Engineer: The target is a WYL domain-containing protein from Streptomyces, possibly just one domain of it: MHRDEAVVRLAPGTRLTGPAVRAVDANGLTGDDGWTVATVPIESVEHAHDEFLRLGTAIEVLEPPELRARITATVTALARTYA

The starting binder is a nanobody, numbered sequentially along its chain: EVQLVESGGGLVQPGGSLRLSCAASGRIDNVRFLAWFRQAPGQEREFVAGIYLSRDLRLYADSVRGRFTNSRDNSKNTLYLQMNSLRAEDTAVYYCAASTGENIRPSRKPESFQYWGQGTLVTVSS

Backbone model:
Amino acid sequence: MHRDEAVVRLAPGTRLTGPAVRAVDANGLTGDDGWTVATVPIESVEHAHDEFLRLGTAIEVLEPPELRARITATVTALARTYA
Amino acid sequence: EVQLVESGGGLVQPGGSLRLSCAASGRIDNVRFLAWFRQAPGQEREFVAGIYLSRDLRLYADSVRGRFTNSRDNSKNTLYLQMNSLRAEDTAVYYCAASTGENIRPSRKPESFQYWGQGTLVTVSS
């Protein structure tokens, strides 16, 4: 069994919960736009999908590709619902 | 195998500017994160700036953000570091470093980088 992790970008002031808070503090790197990129632990791709969607536009998932693709599918479906 | 060669170091006055280059060659298709580190005498290597290539994200240590800009020329496989408003504290040997492989994450830890250049000296002095 290997560790499950995601690479995410977080808007300024965005808070994750649990061990992810320490991961952001320890390994976060800030870009030109003020967003912080960090590698954070996740329980699974499925759990992370639901958890990260709660943050709306304050988070972008970069890795793994499976998680990013699942987020994209949900956001695309939501966009159609509200179009 | 990835080879990295830095250039552009030199002596400059406080408030001045320098541009460093890092030419990458070899099996560079596997490179996922390119970064600049620096090391002053008696200190550990510290992260300065990097580019996470899968998303073209430019990332910086807090001490240089706003003063340094990193960029890449894909046609020449060259990483650049534009250093403005230089201070005496920026004096160090600057190293280019590369992380390869499918599972590479943005990191400021030297242990996460498999390939290193030999370094270029930047001296900021009156």
């Amino acid at each position: 069994m290997h560790r499950d992790e995601a690479v995410v970008r977080l808007a300024p002031g965005t808070r994750l919960t649990g061990p992810a808070v320490r991961a952001v503090d320890a390994n976060g790197l800030t870009g030109d736009d003020g967003w912080t990129v960090a590698t954070v632990p996740i329980e699974s791709v499925e759990h992370a999908h639901d958890e990260f969607l709660r943050l709306g536009t304050a988070i972008e998932v970069l890795e793994p590709p499976e998680l990013r693709a699942r987020i994209t599918a949900t956001v695309t479906a939501l966009a159609r619902t509200y179009a | 195998e990835v080879q990295l060669v830095e250039s552009g170091g030199g002596l400059v006055q406080p408030g001045g500017s320098l541009r460093l280059s890092c030419a990458a060659s070899g099996r560079i298709d596997n490179v996922r994160f390119l970064a600049w580190f620096r090391q002053a005498p008696g200190q550990e290597r510290e992260f300065v700036a990097g580019i996470y290539l899968s998303r073209d994200l430019r990332l910086y240590a807090d001490s240089v953000r706003g003063r340094f800009t990193n960029s890449r020329d894909n046609s020449k496989n060259t990483l650049y570091l534009q250093m403005n408003s230089l201070r005496a504290e920026d004096t160090a040997v600057y190293y280019c470093a590369a992380s390869t492989g499918e599972n590479i994450r943005p990191s400021r830890k030297p242990e996460s980088f498999q390939y290193w250049g030999q370094g270029t000296l930047v001296t900021v002095s009156s």

What does the site look like?

Analyst: The target's strands present hydrophobic Val7, Leu29, Val37 and Leu62, along with Thr30, Thr39, Arg9 and Glu63. Helices add Ala26, Asn27 and Arg68, and loops add Gly28 and Asp32. The binder meets them with CDR2, CDR3 and part of its framework. Every structure and change in binding here is computed, not measured.

Engineer: Mutations are named by binder position, and each candidate is built on and compared with the incumbent, the best design so far. In CDR2, Ser54 grazes the target's Glu63, and Arg58 its Thr30, Gly31 and Asp32. Does S54N+R58H weaken the interaction?

Analyst: No, it is predicted to be essentially unaffected. Both new residues remain on the fringe, which probably explains the tolerance. The starting design stays the incumbent.

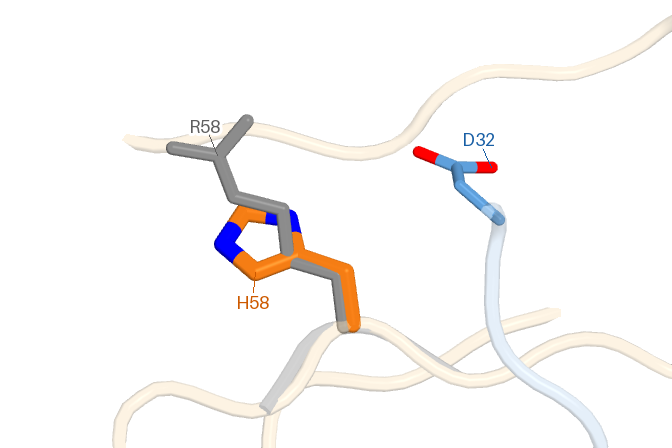
R58H near the target's Asp32, with the old side chain gray, the new one orange and target residues blue. Only one of the repeated predictions is pictured each time, with dashes for its possible hydrogen bonds; the discussion ignores those that don't recur across predictions.

Engineer: Rate Y52S+S54K. Besides the peripheral Ser54, it replaces Tyr52, which rests on the target's Leu62 and hydrogen-bonds to Glu63.

Analyst: Neutral, the prediction suggests, so it is not kept. Ser52 has no stable contact, but Lys54 forms a salt bridge with Glu63. That gain may offset the loss of the tyrosine.

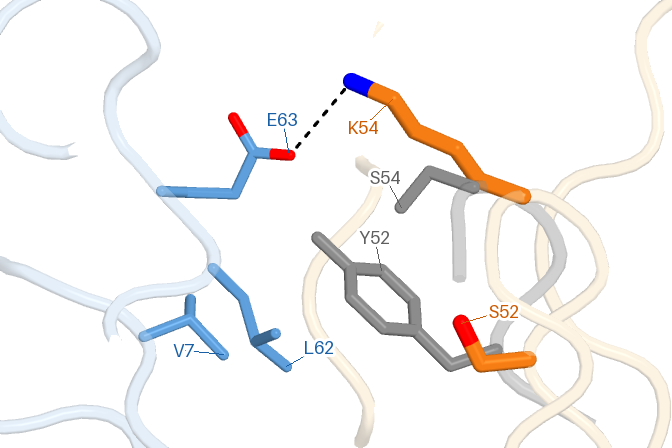
Y52S+S54K with the target's Val7, Leu62 and Glu63.

Engineer: Y52F+L59G removes that tyrosine's hydroxyl and the side chain of Leu59, which lies against the target's Leu29 and Val37. What is your best estimate for binding?

Analyst: It weakens, by this estimate. Phe52 loses hold of the target, and Gly59 only skims it. Both a hydrogen bond and hydrophobic packing are gone, and either loss could be responsible.

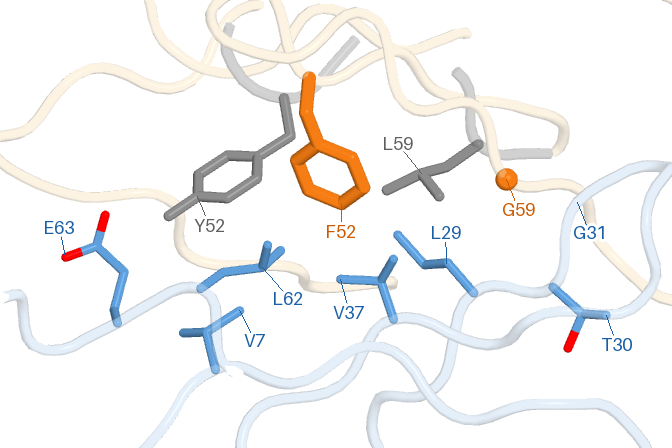
Y52F+L59G with the target's Leu29, Val37, Leu62 and Glu63.

Engineer: Pro106, in CDR3, sits on the target's Val7 and Val37. Does Y52S+P106M strengthen the binder's hold?

Analyst: No, predicted binding gets weaker. Ser52 is again out of contact, and Met106 only brushes the valines and Leu62. A flexible methionine may fit less snugly than proline's ring, though the missing tyrosine could also explain it.

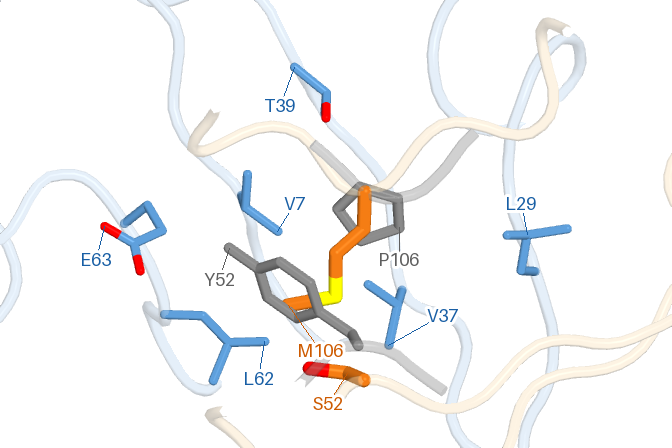
Y52S+P106M with the target's Val7, Val37, Leu62 and Glu63.

Engineer: Y52K alone puts a positive charge where tyrosine meets the target's Leu62 and Glu63. Is binding gained or reduced?

Analyst: Reduced, in the prediction. Lys52 makes no lasting contact, even with Glu63, and the binder's Arg55 and Pro106 lose some packing. The tyrosine seems to supply a fit that opposite charge cannot replace.

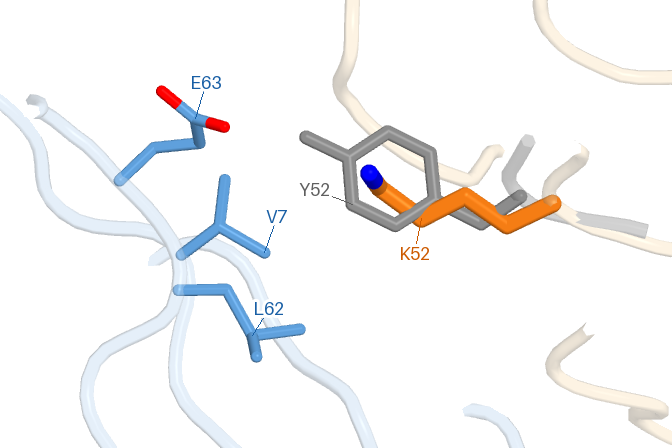
Y52K with the target's Val7, Leu62 and Glu63.

Engineer: Arg108, in CDR3, lies along the target's Asn27 and Leu29 and hydrogen-bonds to the backbone of Asp25, Ala26 and Gly28. Does replacing it and the peripheral Arg58, in R58I+R108L, weaken the interaction?

Analyst: Yes, the predicted weakening is large. Leu108 keeps only Leu29, Ile58 is out of contact, and the binder's Tyr60 loses its backbone hydrogen bond to the target's Thr30. Leucine's side chain cannot hydrogen-bond, which may contribute, but the two mutations are not separated.

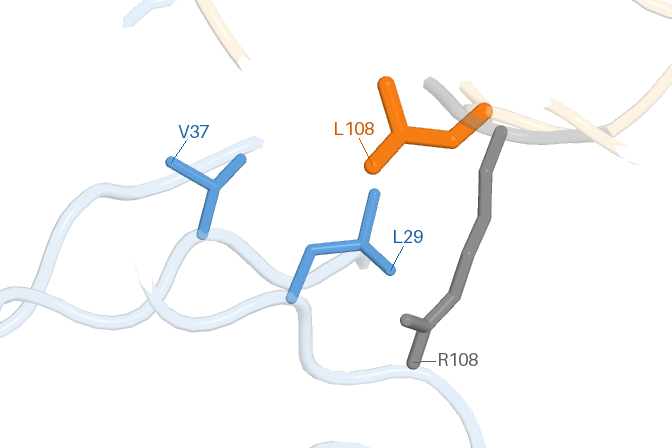
R108L with the target's Leu29 and Val37, the old binder superimposed on the new pose.

Engineer: Rate P106Y, which puts a larger ring in place of the proline on the target's Val7 and Val37.

Analyst: Harmful, going by the prediction. Yet Tyr106 keeps both valines, adds Leu29 and makes a backbone hydrogen bond to Thr39. Those contacts don't explain the loss, though the binder's Arg55 also comes near the target's like-charged Arg9.

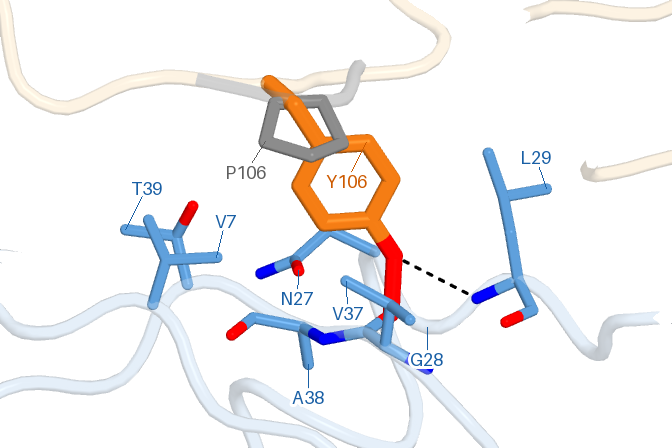
P106Y with the target's Val7, Leu29, Val37 and Thr39.

Engineer: F33L+R108H changes CDR1's Phe33, which grazes the target's Leu29, and the arginine bonded to the backbone nearby. Would you estimate that it strengthens, weakens or preserves binding?

Analyst: Weakens, by this estimate. Leu33 loses contact, and His108 keeps Asn27 and Leu29 without the backbone bonds. Tyr52 also loses its bond to the target's Glu63, so there are several possible causes.

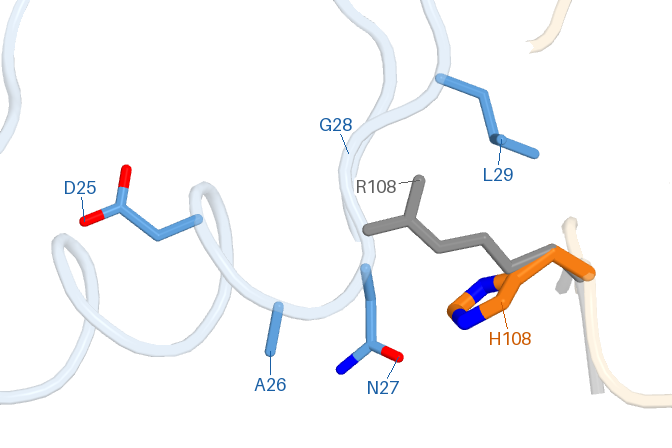
R108H with the target's Asp25 through Leu29.

Engineer: Ser107 makes only glancing contact with the target's Leu29. Does S107V strengthen the hold?

Analyst: No, modelled binding gets weaker. Val107 remains marginal, while the binder's Tyr60 loses its backbone bond to Thr30, and its Arg105 lets go of the target's Glu5 and Thr39. The branched side chain may shift the loop.

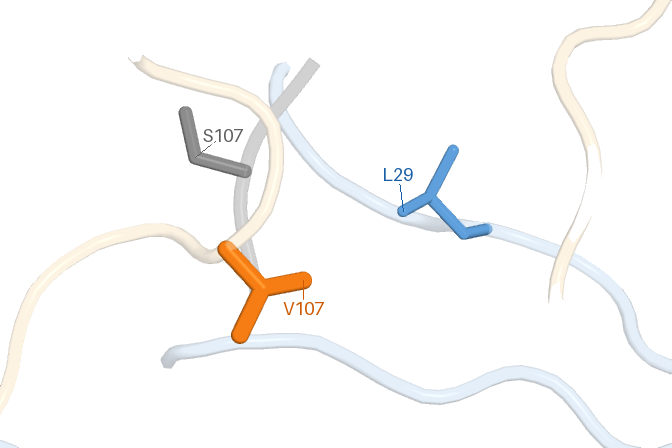
S107V with the target's Leu29.

Engineer: Y52R offers the target's Leu62 and Glu63 an arginine instead of the tyrosine. Is binding gained or reduced?

Analyst: Reduced, as computed. Arg52 hardly reaches either, and the binder's Arg55 slips off Leu62. As with lysine, a flexible cation appears a poor substitute for the ring and hydroxyl. The starting design remains the incumbent.

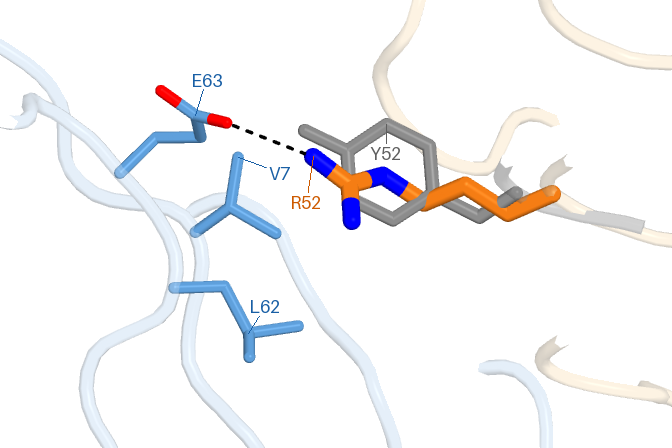
Y52R with the target's Val7, Leu62 and Glu63.

Engineer: Arg55, in CDR2, lies against the target's Leu62 and Arg68. Does R55F weaken the interaction?

Analyst: No, the interaction is predicted to tighten. Phe55 keeps both contacts without holding a positive charge beside Arg68. Relief of that repulsion is the likely reason, and an aromatic ring suits both leucine and arginine as neighbors. This becomes the incumbent.

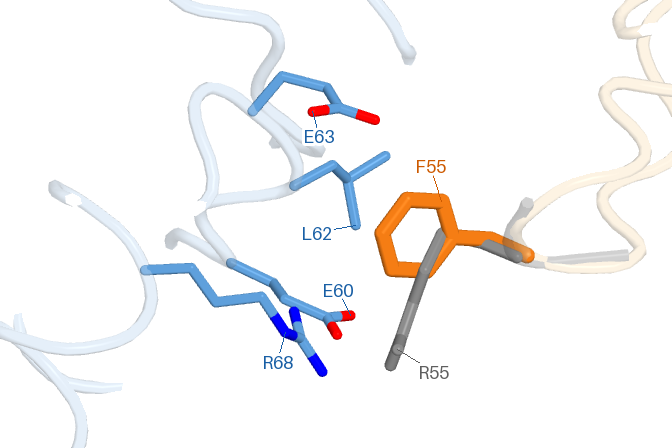
R55F with the target's Glu60, Leu62, Glu63 and Arg68.

Engineer: Leu57 rests on the target's Arg9, while Arg105 forms a salt bridge with its Glu5 and leans on Thr39. Rate L57I+R105A.

Analyst: Beneficial, according to the prediction. Ile57 keeps Arg9 and adds Val37 and Leu62, while Ala105 gives up the salt bridge and just skims Val7 and Thr39. Better hydrophobic packing may outweigh that loss, but neither mutation can be credited alone. Both join R55F in the incumbent.

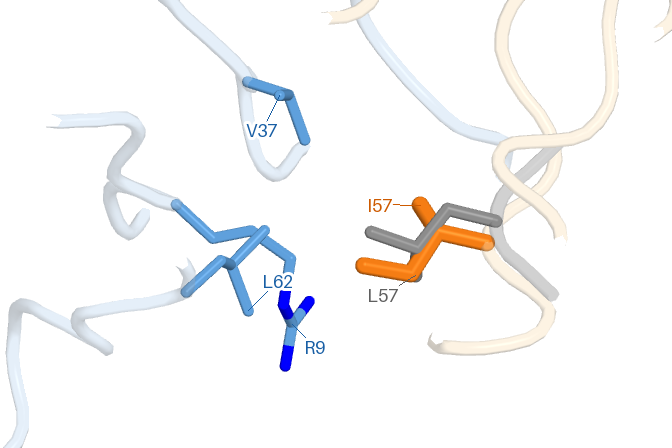
L57I with the target's Arg9, Val37 and Leu62.

Engineer: In this incumbent, Pro106 sits on the target's Val37. What is your estimate for P106Y here?

Analyst: It preserves binding, by this estimate, and is not adopted. Tyr106 spreads over Val7, Leu29, Val37, Ala38 and Thr39, hydrogen-bonding to Asn27 and Thr39. The extra contacts bring no predicted gain, and the contrast with its earlier result suggests that the surrounding binder residues matter.

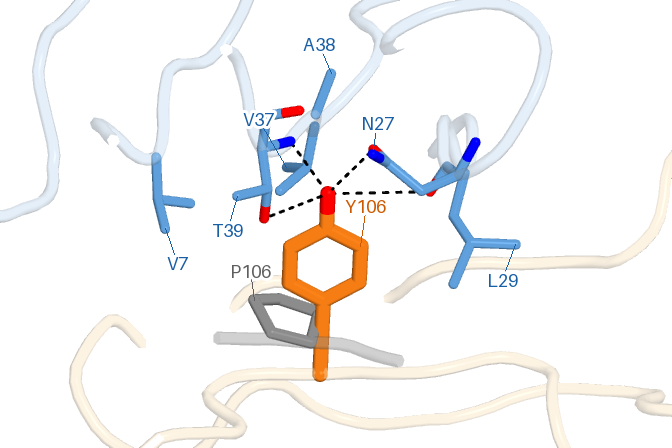
P106Y with the target's Val7, Asn27, Leu29, Val37, Ala38 and Thr39.

Engineer: F55R+R58K restores arginine where phenylalanine meets the target's Leu62 and Arg68, and changes Arg58 on the fringe. Does it strengthen the hold?

Analyst: No, binding is expected to get weaker. Lys58 stays peripheral, Arg55 again crowds the positive Arg68, and Tyr52 loses its bond to the target's Glu63. That fits the repulsion explanation, though Lys58 may contribute.

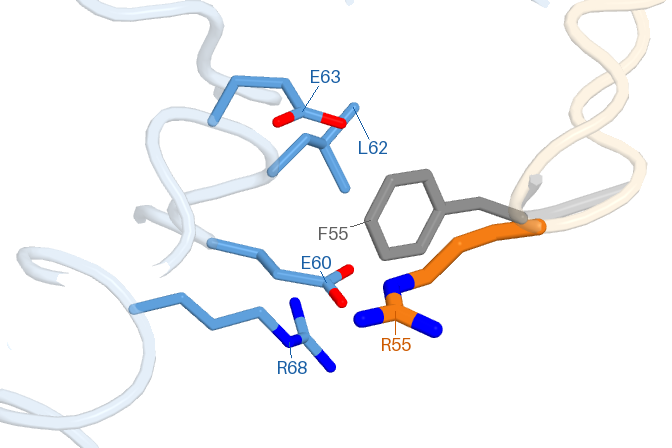
F55R with the target's Glu60, Leu62, Glu63 and Arg68.

Engineer: Y52R+S107V replaces the tyrosine on the target's Leu62 and Glu63 and the serine near its Leu29. Is binding gained or reduced?

Analyst: Reduced, the prediction says. Arg52 moves to Val7, Val107 still only grazes Leu29, and the binder's Pro106 leaves Val37. Each mutation was unfavorable alone in the starting design, so both may cost something here.

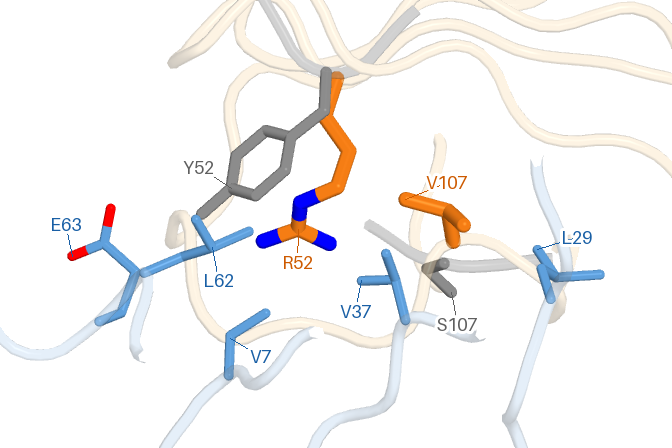
Y52R+S107V with the target's Val7, Leu29, Val37, Leu62 and Glu63.

Engineer: Arg108 now touches the target's Asn27 and Leu29 and bonds to the backbone of Gly28. Does R108N weaken the interaction?

Analyst: No, it is essentially unaffected in the prediction. Asn108 retains only Leu29, so the arginine's backbone bond seems dispensable in this design. That cautions against blaming the earlier losses on such bonds alone. The incumbent stands.

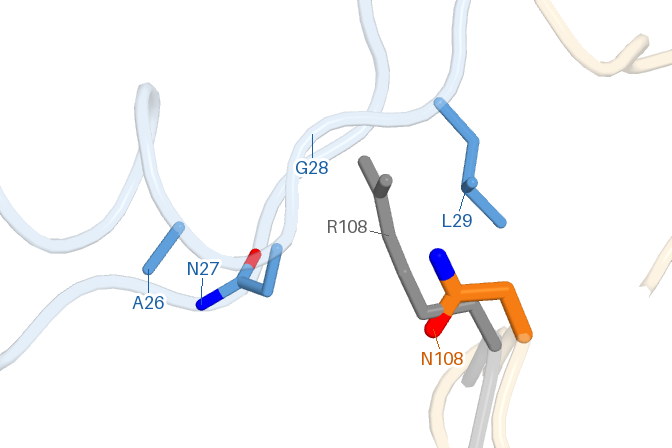
R108N with the target's Ala26, Asn27, Gly28 and Leu29.

Engineer: Rate S107F+K109R. Ser107 skims the target's Leu29, and Lys109 has no stable contact.

Analyst: Most likely neutral, as modelled, and not kept. Phe107 hardly meets Leu29, and Arg109 stays out of contact. The binder's Tyr52 and Ile104 gain packing on Val7 while Tyr60 and Pro106 lose some elsewhere, perhaps an even trade.

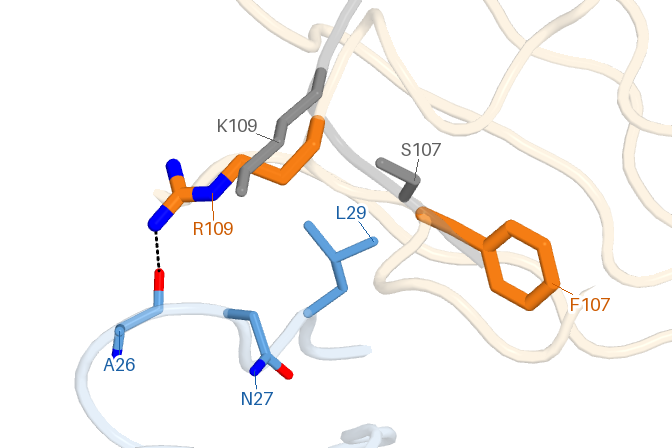
S107F+K109R with the target's Ala26, Asn27 and Leu29.

Engineer: What is your estimate for S107F alone, replacing that same serine beside the target's Leu29?

Analyst: It preserves binding, by this estimate. The ring again finds little to touch, and neighboring contacts shift similarly. Hydrophobic bulk apparently adds nothing here, and the incumbent is unchanged.

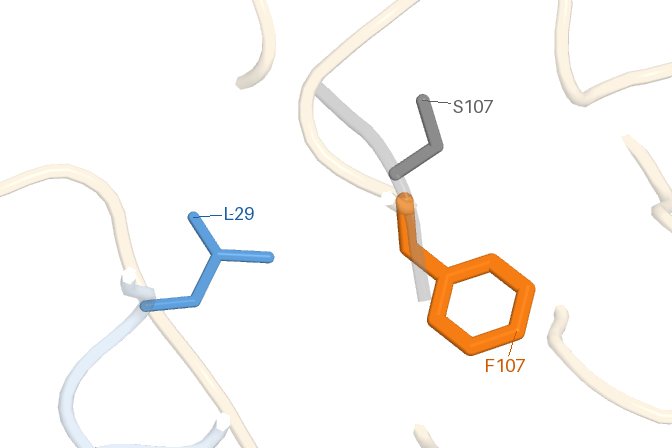
S107F with the target's Leu29.

Engineer: P106Y+R108Y replaces the proline on the target's Val37 and the arginine along its Asn27, Gly28 and Leu29. Does it strengthen the hold?

Analyst: No, predicted binding is far weaker. Tyr108 touches Asn27 and Leu29 and bonds to Ala26's backbone, but Tyr106 keeps only a backbone bond to Thr39. Since P106Y alone is tolerated in this incumbent, the cause is probably Tyr108 or crowding between the rings.

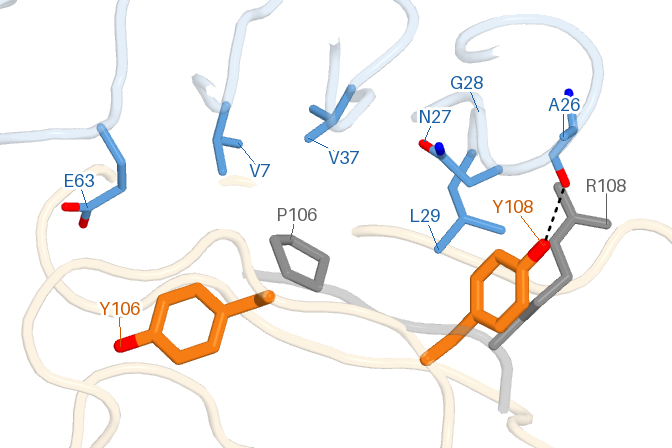
P106Y+R108Y with the target's Val7, Ala26, Asn27, Leu29 and Val37.

Engineer: Which design comes out best overall?

Analyst: The one carrying R55F+L57I+R105A: EVQLVESGGGLVQPGGSLRLSCAASGRIDNVRFLAWFRQAPGQEREFVAGIYLSFDIRLYADSVRGRFTNSRDNSKNTLYLQMNSLRAEDTAVYYCAASTGENIAPSRKPESFQYWGQGTLVTVSS

It is predicted to bind far better than the start, with moderate confidence in the modelled interface.

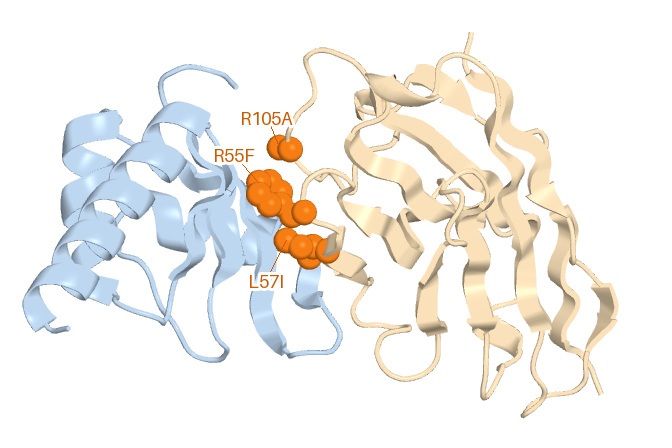
The final complex, target pale blue and binder pale orange, with side chains that differ from the start as orange spheres.

Engineer: So what does this target want from a binder?

Analyst: The predictions favor hydrophobic cover for its strands: binder Phe47 and Leu59 on Leu29, and Ile57, Leu59 and Pro106 on Val37. They favor an uncharged aromatic at binder position 55 against Leu62 and Arg68, and tyrosine at 52, lying on Leu62 and bonding to Glu63. The binder's Tyr60 pairs its backbone with Thr30, and its Ile104 rests against Glu63. Position 108, beside Leu29, accepts arginine or asparagine, and the salt bridge from 105 appears expendable when 57 is isoleucine.

They disfavor a positive charge beside the target's Arg68, lysine or arginine at binder position 52, valine at 107, and tyrosines at 106 and 108 together. Extra bulk at 106 or 107 brings no predicted gain, even when it adds contacts.